# Designing a minibinder for a SnoaL-like domain-containing protein from Bacillales

Target sequence: MLKKDVAVSLSIGKFDEAHSYLSEDVKWNIVNDRVLNGFDKVEEYFKPISKYFDSVTTNFSVDEVIETEEKVVIVGTAVFYKNDEKINIIEACDVYFFDGNKVVELKSYCIPLDKEKWEDF

Starting binder sequence: GESPLERAERLARRAANDDSPEAAGELRELFDRLEDSGELEEIRNSPRFRRIYRLVRRLPRFFRMFLYQFFGDYYFSLFQ

The predicted pose of the binder on its target:
């Protein structure tokens, strides 16, 4: 997989498709929350997240992909639906740091939108 | 046996006190079922539901973002 494909897969919650591209010592910095160190800890968080994305209808738009030699930045918007009603909208910026073709660090900014802004989506 | 709401409190306690992402995911799945059955609406004002809410506020931000839907118009209070 291309670096940008790995990054998109992780950002949209498709962990099973991309997990082999995470290094054993990967670090996940969840901004204003916590830092997870190591593949096992990252996997513990990704699994319930992936199950959540599978349990609702999710429309994920990749708004921007910025790629350098060693980094990929995914800017995206996820709109979540249950029973055809919007139940959440999250704007996210995920920064993936690569060493070769392995992700060694992920830094996530996740911002849930106030309800009054949902009408724009 | 354990009532659904008693189970929700136990899961919330494990998620918050034991730092268990698995328990947080199970809690969300349980609330989904309680919402679908109509039981969640019946219990929103109970003391146990308020205890669960206080535990949920201690979870990682990501899991809180996916649980707020079950707390009705208290969405903003989960992000204050």
């Amino acid at each position: 997989m291309l670096k940008k494909d790995v990054a998109v897969s992780l950002s949209i919650g498709k962990f099973d498709e991309a997990h082999s591209y995470l290094s054993e010592d990967v670090k996940w910095n969840i901004v204003n929350d916590r830092v997870l160190n190591g593949f096992d800890k990252v996997e513990e968080y990704f699994k319930p997240i992936s199950k959540y994305f599978d349990s609702v209808t999710t429309n994920f738009s990749v708004d921007e992909v910025i790629e350098t030699e060693e980094k990929v930045v995914i800017v995206g918007t996820a709109v979540f639906y249950k029973n055809d009603e919007k139940i959440n909208i999250i704007e996210a910026c995920d920064v993936y740091f690569f060493d070769g073709n392995k992700v060694v660090e992920l830094k996530s900014y996740c911002i849930p939108l106030d309800k009054e802004k949902w009408e724009d989506f | 046996g354990e009532s659904p709401l008693e189970r929700a409190e136990r899961l919330a306690r494990r998620a918050a006190n034991d730092d268990s992402p698995e328990a947080a995911g199970e809690l969300r799945e349980l609330f989904d079922r309680l919402e679908d059955s109509g039981e969640l609406e019946e219990i929103r004002n109970s003391p146990r539901f308020r205890r669960i809410y206080r535990l949920v506020r201690r979870l990682p931000r990501f899991f809180r973002m996916f649980l707020y839907q079950f707390f009705g118009d208290y969405y903003f209070s989960l992000f204050q």

All structures and outcomes here are computed predictions, and none comes from an assay.

## Round 1: Pro60Val

Can Pro60Val in the binder be regarded as beneficial for engaging the target?

Prediction: No, it is detrimental. Pro60, in the loop before helix 5, rests against target Arg34 and Tyr45. With valine, no reliable binding pose emerges. Proline's ring restrains the backbone, so it may help position the following helix in a way valine cannot. The starting sequence remains the working design.

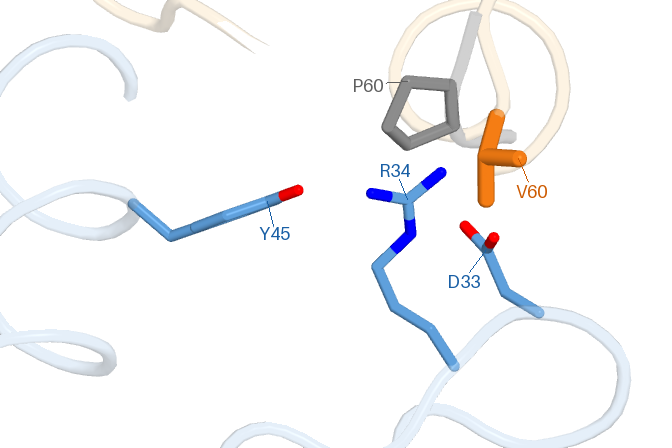
Pro60Val laid onto the earlier pose, with the old side chain gray, the new one orange and target Asp33, Arg34 and Tyr45 blue. In every panel, a dashed line is a polar contact in that particular model; the description keeps to bonds found in a majority of the models.

## Round 2: Asp19Glu

Would the Asp19Glu variant be preferred over the working design?

Prediction: No; neither binds better. Asp19, in a binder loop, forms a salt bridge with target Arg34 and a hydrogen bond to Tyr45. The longer glutamate keeps only the salt bridge, suggesting that the hydrogen bond is dispensable. Asp19 stays.

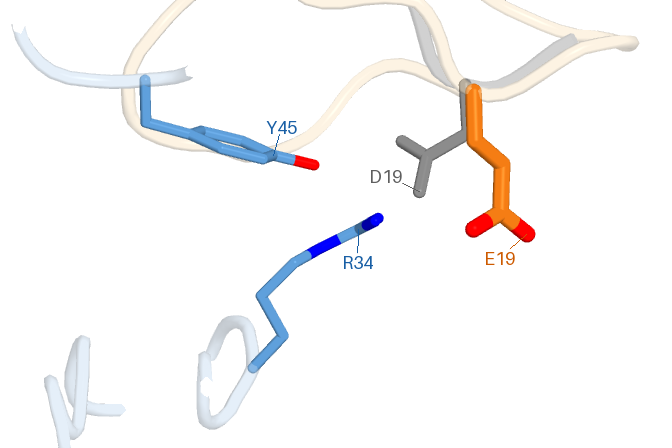
Asp19Glu with target Arg34 and Tyr45.

## Round 3: Phe66Tyr

Does Phe66Tyr leave the binder's affinity intact?

Prediction: No, affinity drops. Phe66, on helix 5, lies against a hydrophobic patch made of target Tyr52, Phe53, Phe80 and Ile90. The tyrosine variant cannot be placed with confidence. Its hydroxyl adds bulk and polarity where there may be neither room nor a hydrogen-bond partner. The change is dropped.

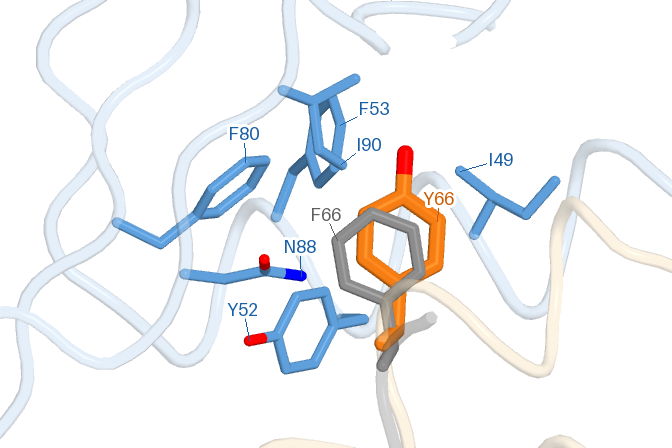
Phe66Tyr with target Tyr52, Phe53, Phe80 and Ile90.

## Round 4: Phe63Glu/Tyr68Trp

What is the effect of Phe63Glu/Tyr68Trp on binding?

Prediction: Negative. On binder helix 5, Phe63 covers target Tyr45 and Pro48, while Tyr68 has no lasting contact. The variant has no dependable pose and is discarded. A charge on that nonpolar surface could be costly, but the bulkier tryptophan may also contribute.

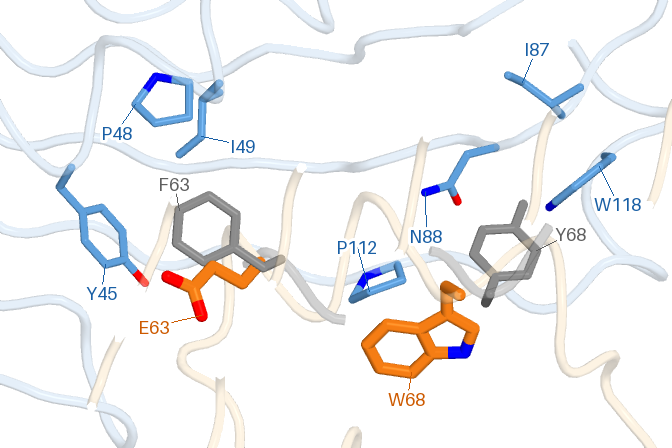
Phe63Glu/Tyr68Trp with target Tyr45, Pro48, Asn88 and Trp118.

## Round 5: Glu22Leu/Pro60Gln

Can Glu22Leu/Pro60Gln be regarded as beneficial for engaging the target?

Prediction: No, it is detrimental. Glu22, on binder helix 2, only grazes target Pro48, whereas the loop proline leans on target Arg34 and Tyr45. The pose becomes uncertain, as it does with Pro60Val. Losing proline is therefore a plausible cause, although the leucine is never tested alone. Neither change is kept.

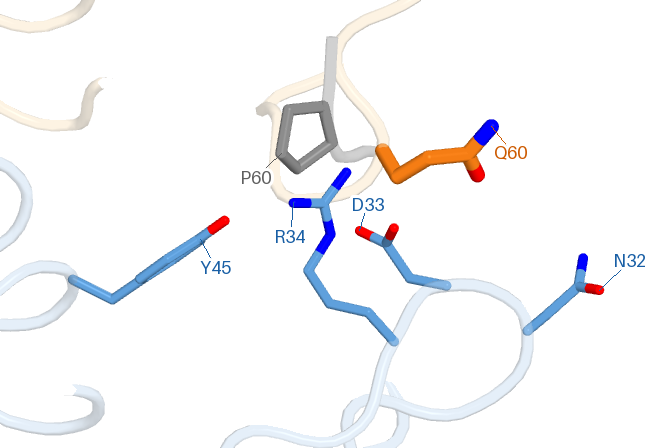
Pro60Gln laid onto the earlier pose, with target Arg34 and Tyr45.

## Round 6: Glu35Ile/Tyr68Phe/Phe76Val/Phe79His

Would the Glu35Ile/Tyr68Phe/Phe76Val/Phe79His variant be preferred over the working design?

Prediction: No, the working design binds better and is retained. Glu35, on binder helix 2, just brushes target Lys82. Tyr68 on helix 5 and the phenylalanines on helix 6 have no consistent target contact. Yet the variant yields no trustworthy pose, which these sparse contacts do not explain.

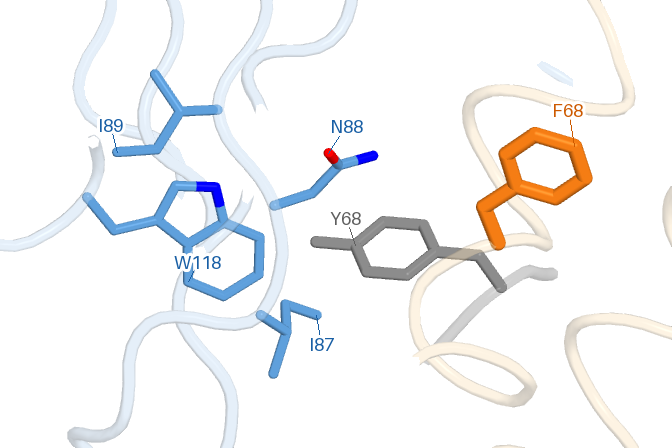
Tyr68Phe with target Ile87, Asn88 and Trp118.

## Round 7: Phe66Met

Does Phe66Met leave the binder's affinity intact?

Prediction: No, affinity actually increases, and by a large margin. Of the target residues around the phenylalanine (Tyr52, Phe53, Phe80 and Ile90), methionine keeps contact only with Tyr52. Binder Met65 also loses its backbone hydrogen bond to target Asn88.

The contacts alone thus do not account for the gain. Taken with Phe66Tyr, it suggests that a flexible, nonpolar chain fits this spot more easily than a rigid ring. Met66 enters the working design.

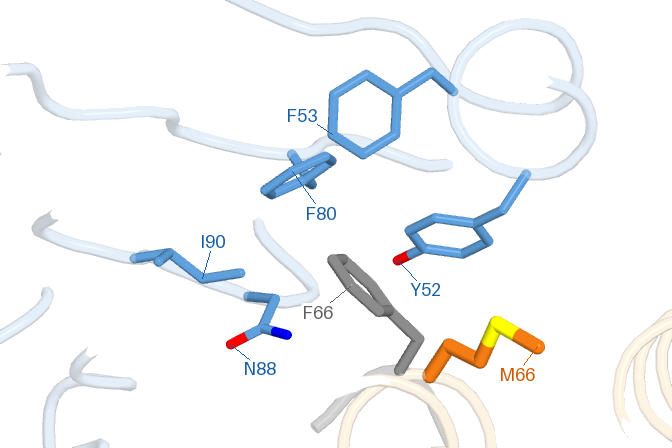
Phe66Met with target Tyr52, Phe53, Phe80 and Ile90.

## Round 8: Asp19Met

What is the effect of Asp19Met on binding?

Prediction: Negative, strongly so. The loop aspartate's salt bridge with target Arg34 gives way to a glancing contact, and the binder shifts on the target. Since glutamate is tolerated here, the missing negative charge is the likely problem. Asp19 stays.

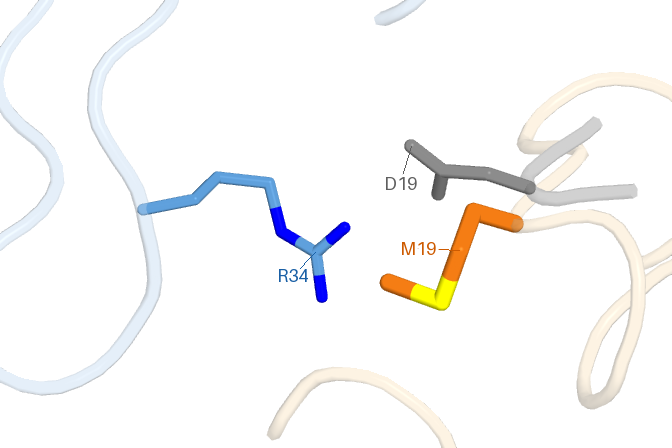
Asp19Met with target Arg34.

## Round 9: Asp32Arg

Can Asp32Arg be regarded as beneficial for engaging the target?

Prediction: No, it is highly detrimental. Asp32, on binder helix 2, forms a salt bridge with target Lys82. Arginine reverses the charge, probably turning attraction into repulsion, and no convincing pose remains. The change is rejected.

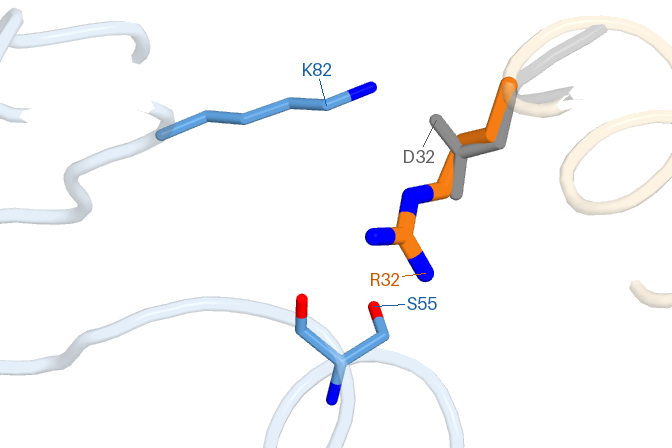
Asp32Arg laid onto the earlier pose, with target Ser55 and Lys82.

## Round 10: Arg28Asn/Phe63Ser

Would the Arg28Asn/Phe63Ser variant be preferred over the working design?

Prediction: No, the working design binds far better. Arg28, on binder helix 2, lies along target Tyr52 and hydrogen-bonds to Ser55, while binder Phe63 covers target Tyr45 and Pro48. With both shortened, the pose is unreliable. Lost packing is a reasonable explanation, though it cannot be assigned to either position. Both changes are dropped.

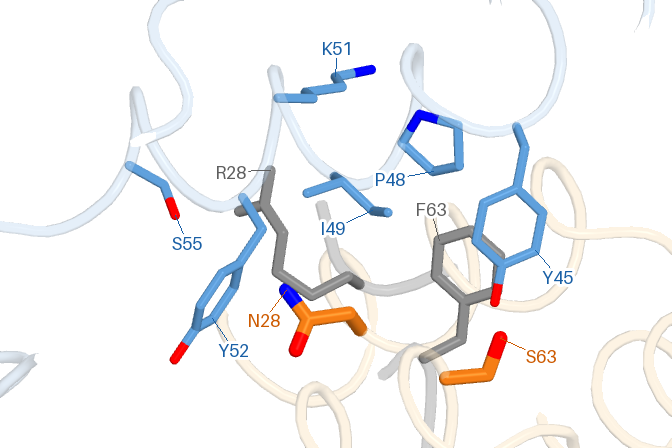
Arg28Asn/Phe63Ser with target Tyr45, Pro48, Tyr52 and Ser55.

## Round 11: Glu35Ile/Asp36Met

Does Glu35Ile/Asp36Met leave the binder's affinity intact?

Prediction: No, affinity drops. In the working design, both acids on helix 2 form salt bridges with target Lys82, and neither nonpolar replacement holds a contact. Binder Met65 regains its backbone hydrogen bond to target Asn88, apparently too little to compensate. As in round 9, Lys82 seems to favor acidic neighbors. Both acids stay.

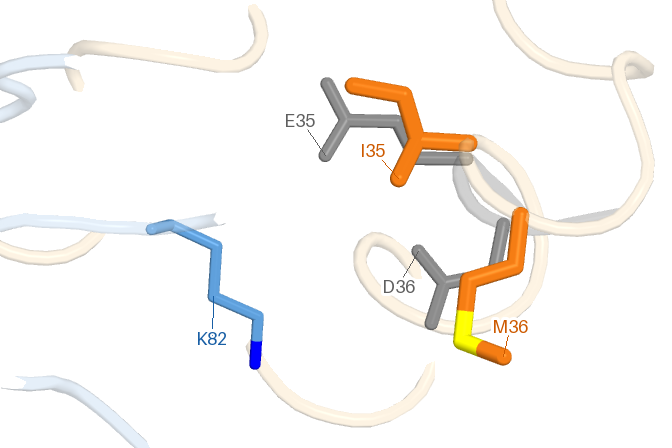
Glu35Ile/Asp36Met with target Lys82.

## Round 12: Gly1Ser/Tyr68Ser

What is the effect of Gly1Ser/Tyr68Ser on binding?

Prediction: Positive. The binder's first residue makes no steady contact in either form. On helix 5, Ser68 lightly touches target Ile87 and Asn88, where tyrosine had no lasting partner. Elsewhere, binder Met66 reaches target Ile49, and binder Tyr75 hydrogen-bonds to target Asn88 and meets Trp118.

Removing the ring may let the neighbors settle closer, although this round cannot separate the two changes. Both are carried forward.

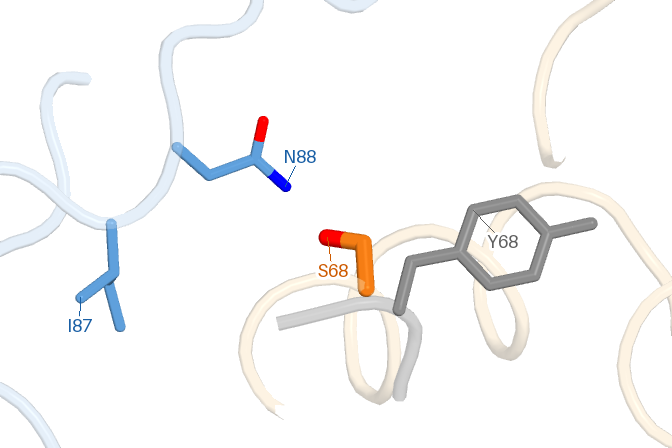
Tyr68Ser with target Ile87 and Asn88.

## Round 13: Arg61Ile

Can Arg61Ile be regarded as beneficial for engaging the target?

Prediction: Yes, it is beneficial. Arg61, at the start of binder helix 5, touches target Asp33, makes a backbone hydrogen bond with it, and hydrogen-bonds to the backbone of Cys110. Isoleucine keeps the Asp33 interactions and trades the Cys110 bond for packing against Cys110 and Pro112. A compact hydrophobic side chain seems to suit that surface better.

Binder Met65 also gains target Phe80, and binder Asp73 pairs with target Lys115, while the Met66 and Tyr75 contacts gained in round 12 disappear. Ile61 joins the working design.

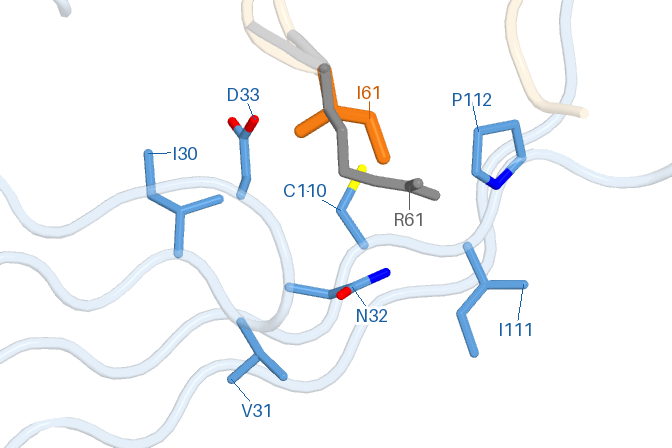
Arg61Ile with target Asp33, Cys110 and Pro112.

## Round 14: Ser68Tyr

Would the Ser68Tyr variant be preferred over the working design?

Prediction: No, the working design binds better. Binder Ser68 now hydrogen-bonds to target Asn88, and tyrosine exchanges this for contact with Trp118. Binder Phe62 gains target Tyr45, but the new Met65 and Asp73 contacts from round 13 are lost. This lone reversal supports a small polar residue at 68 as a source of the round 12 gain. Ser68 stays.

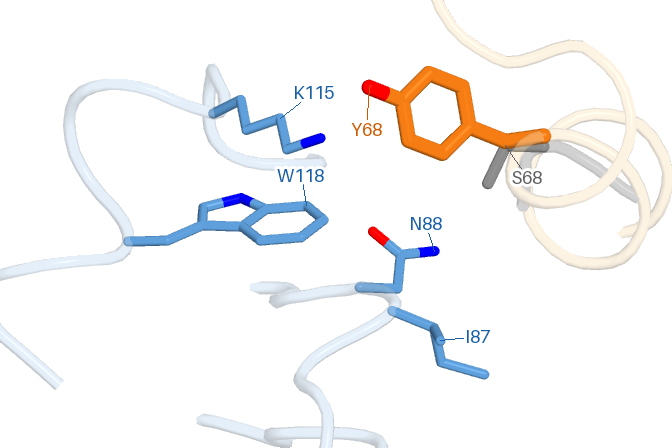
Ser68Tyr with target Asn88, Lys115 and Trp118.

## Round 15: Arg28Leu

Does Arg28Leu leave the binder's affinity intact?

Prediction: No, affinity drops. Leucine on helix 2 still meets target Tyr52 but cannot hydrogen-bond to Ser55. Helix 5 also repacks: binder Phe62, Met65 and Met66 gain target Phe53, Pro112 and Phe80, respectively, while Ile61 loses target Pro112 and Phe62 loses target Trp28 and Ile30. The cost may come from this rearrangement or from a purely nonpolar residue at a partly polar site. Arg28 stays.

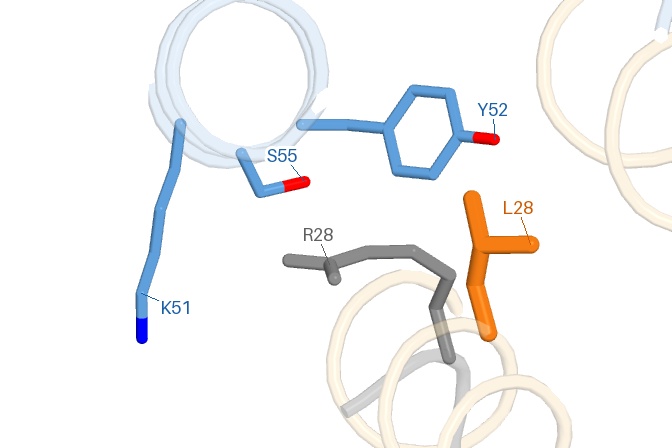
Arg28Leu with target Tyr52 and Ser55.

## Round 16: Asp19Glu

What is the effect of Asp19Glu on binding in the present working design?

Prediction: Neutral. The loop aspartate now forms salt bridges with target Arg34 and Lys41, whereas glutamate only skims Arg34. Given the result with methionine, a negative charge in this area may matter more than exact pairing. Asp19 is retained.

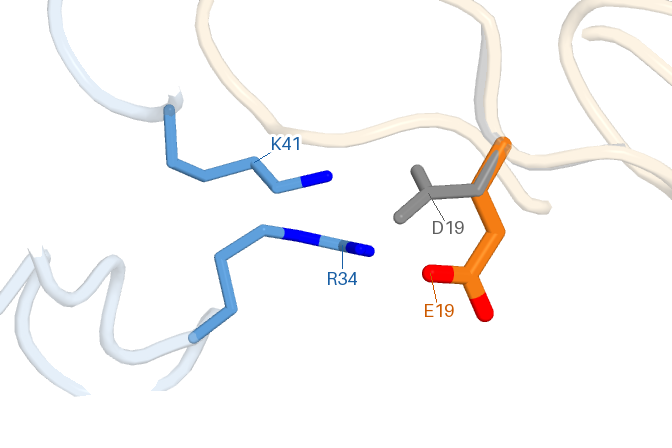
Asp19Glu with target Arg34 and Lys41.

## Round 17: Ile43Leu/Asn45Ser/Phe62His/Phe63Tyr

Can Ile43Leu/Asn45Ser/Phe62His/Phe63Tyr be regarded as beneficial for engaging the target?

Prediction: Yes, it is beneficial. Binder positions 43 and 45, on helix 3, have no steady target contact before or after. On helix 5, His62 keeps the phenylalanine's contacts with target Trp28, Ile30 and Ile49, gives up Cys110, and adds packing and a hydrogen bond with Tyr45. Binder Tyr63 still covers target Tyr45, Pro48 and Ile49, and adds a hydrogen bond to the Tyr45 backbone.

Binder Met66 gains target Pro48, and binder Tyr75 returns to target Asn88 and Trp118. Binder Pro21 and Asp73 lose target Tyr45 and Lys115, respectively. Rings that both pack and hydrogen-bond plausibly explain the improvement, but no change is isolated. All four are carried forward.

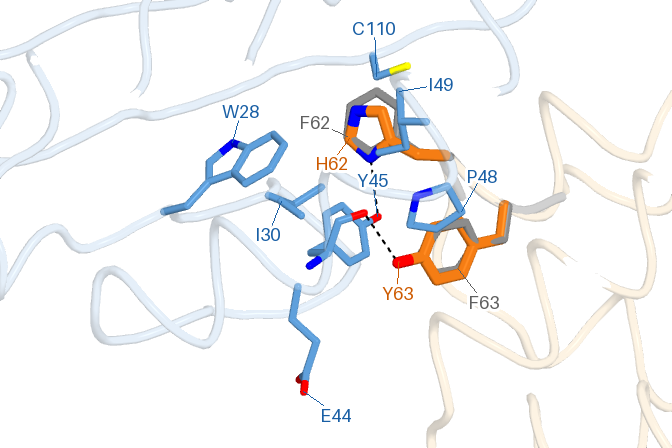
Phe62His/Phe63Tyr with target Trp28, Ile30, Tyr45, Pro48 and Ile49.

## Round 18: Arg14Glu/Arg28His

Would the Arg14Glu/Arg28His variant be preferred over the working design?

Prediction: No; neither binds better. Position 14, on binder helix 1, has no stable target contact either way. Binder His28 keeps contact with target Tyr52 but loses the Ser55 hydrogen bond, and binder Met66 gains target Ile49. That bond therefore seems inessential, and histidine's polar ring may suit the site better than leucine, unless Glu14 offsets a loss. Neither change is adopted.

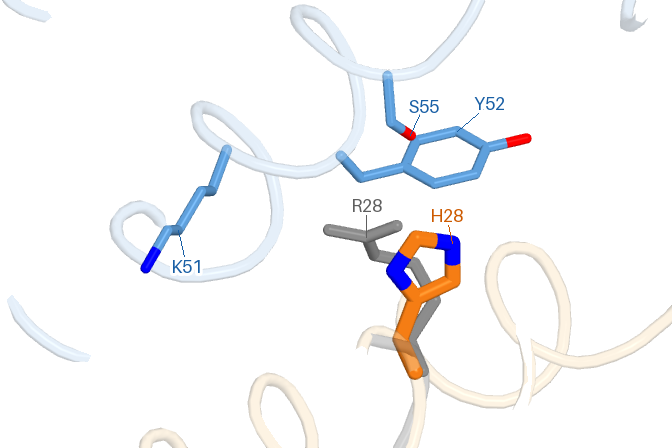
Arg28His with target Tyr52 and Ser55.

## The final design

The best design overall comes from round 17 and is predicted to bind far better than the start, with a confidently modelled interface. It carries Gly1Ser/Ile43Leu/Asn45Ser/Arg61Ile/Phe62His/Phe63Tyr/Phe66Met/Tyr68Ser.

Final binder sequence: SESPLERAERLARRAANDDSPEAAGELRELFDRLEDSGELEELRSSPRFRRIYRLVRRLPIHYRMMLSQFFGDYYFSLFQ

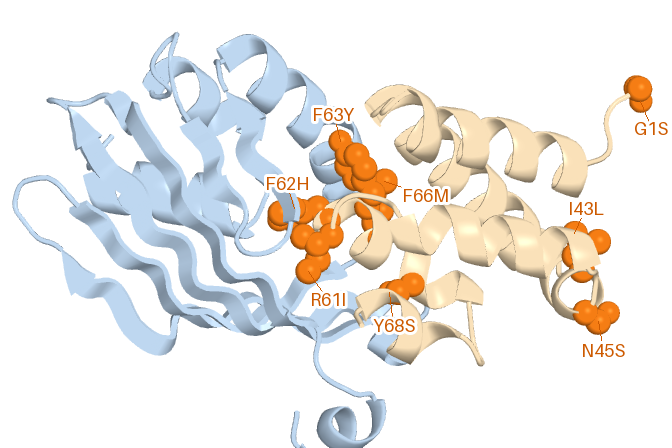
The final complex, with the target pale blue, the binder pale orange and side chains that differ from the start as orange spheres.

## What this target wants from a binder

The predictions favor an interface centered on binder helix 5, preceded by proline at 60. They favor compact, hydrophobic isoleucine at 61 against target Cys110 and Pro112, flexible methionine at 66 against target Tyr52, and small, polar serine at 68 beside target Asn88. Hydrogen-bonding rings at binder 62 and 63 appear to suit target Tyr45, though they are tested only as part of a group. Binder Met65, against target Tyr52, Phe80 and Ile90, and Tyr75, against target Asn88 and Trp118, also contribute contacts but are never varied.

Around this core, the predictions favor acids at binder 19, facing target Arg34, and on helix 2 at 32 and probably 35 or 36, facing target Lys82. Binder position 28 does well with arginine, and perhaps histidine, along target Tyr52.

They disfavor neutralizing or reversing those acids, replacing Pro60, and putting leucine at 28 or aromatic rings at 66 or 68. Giving up the ring at 63 also looks risky.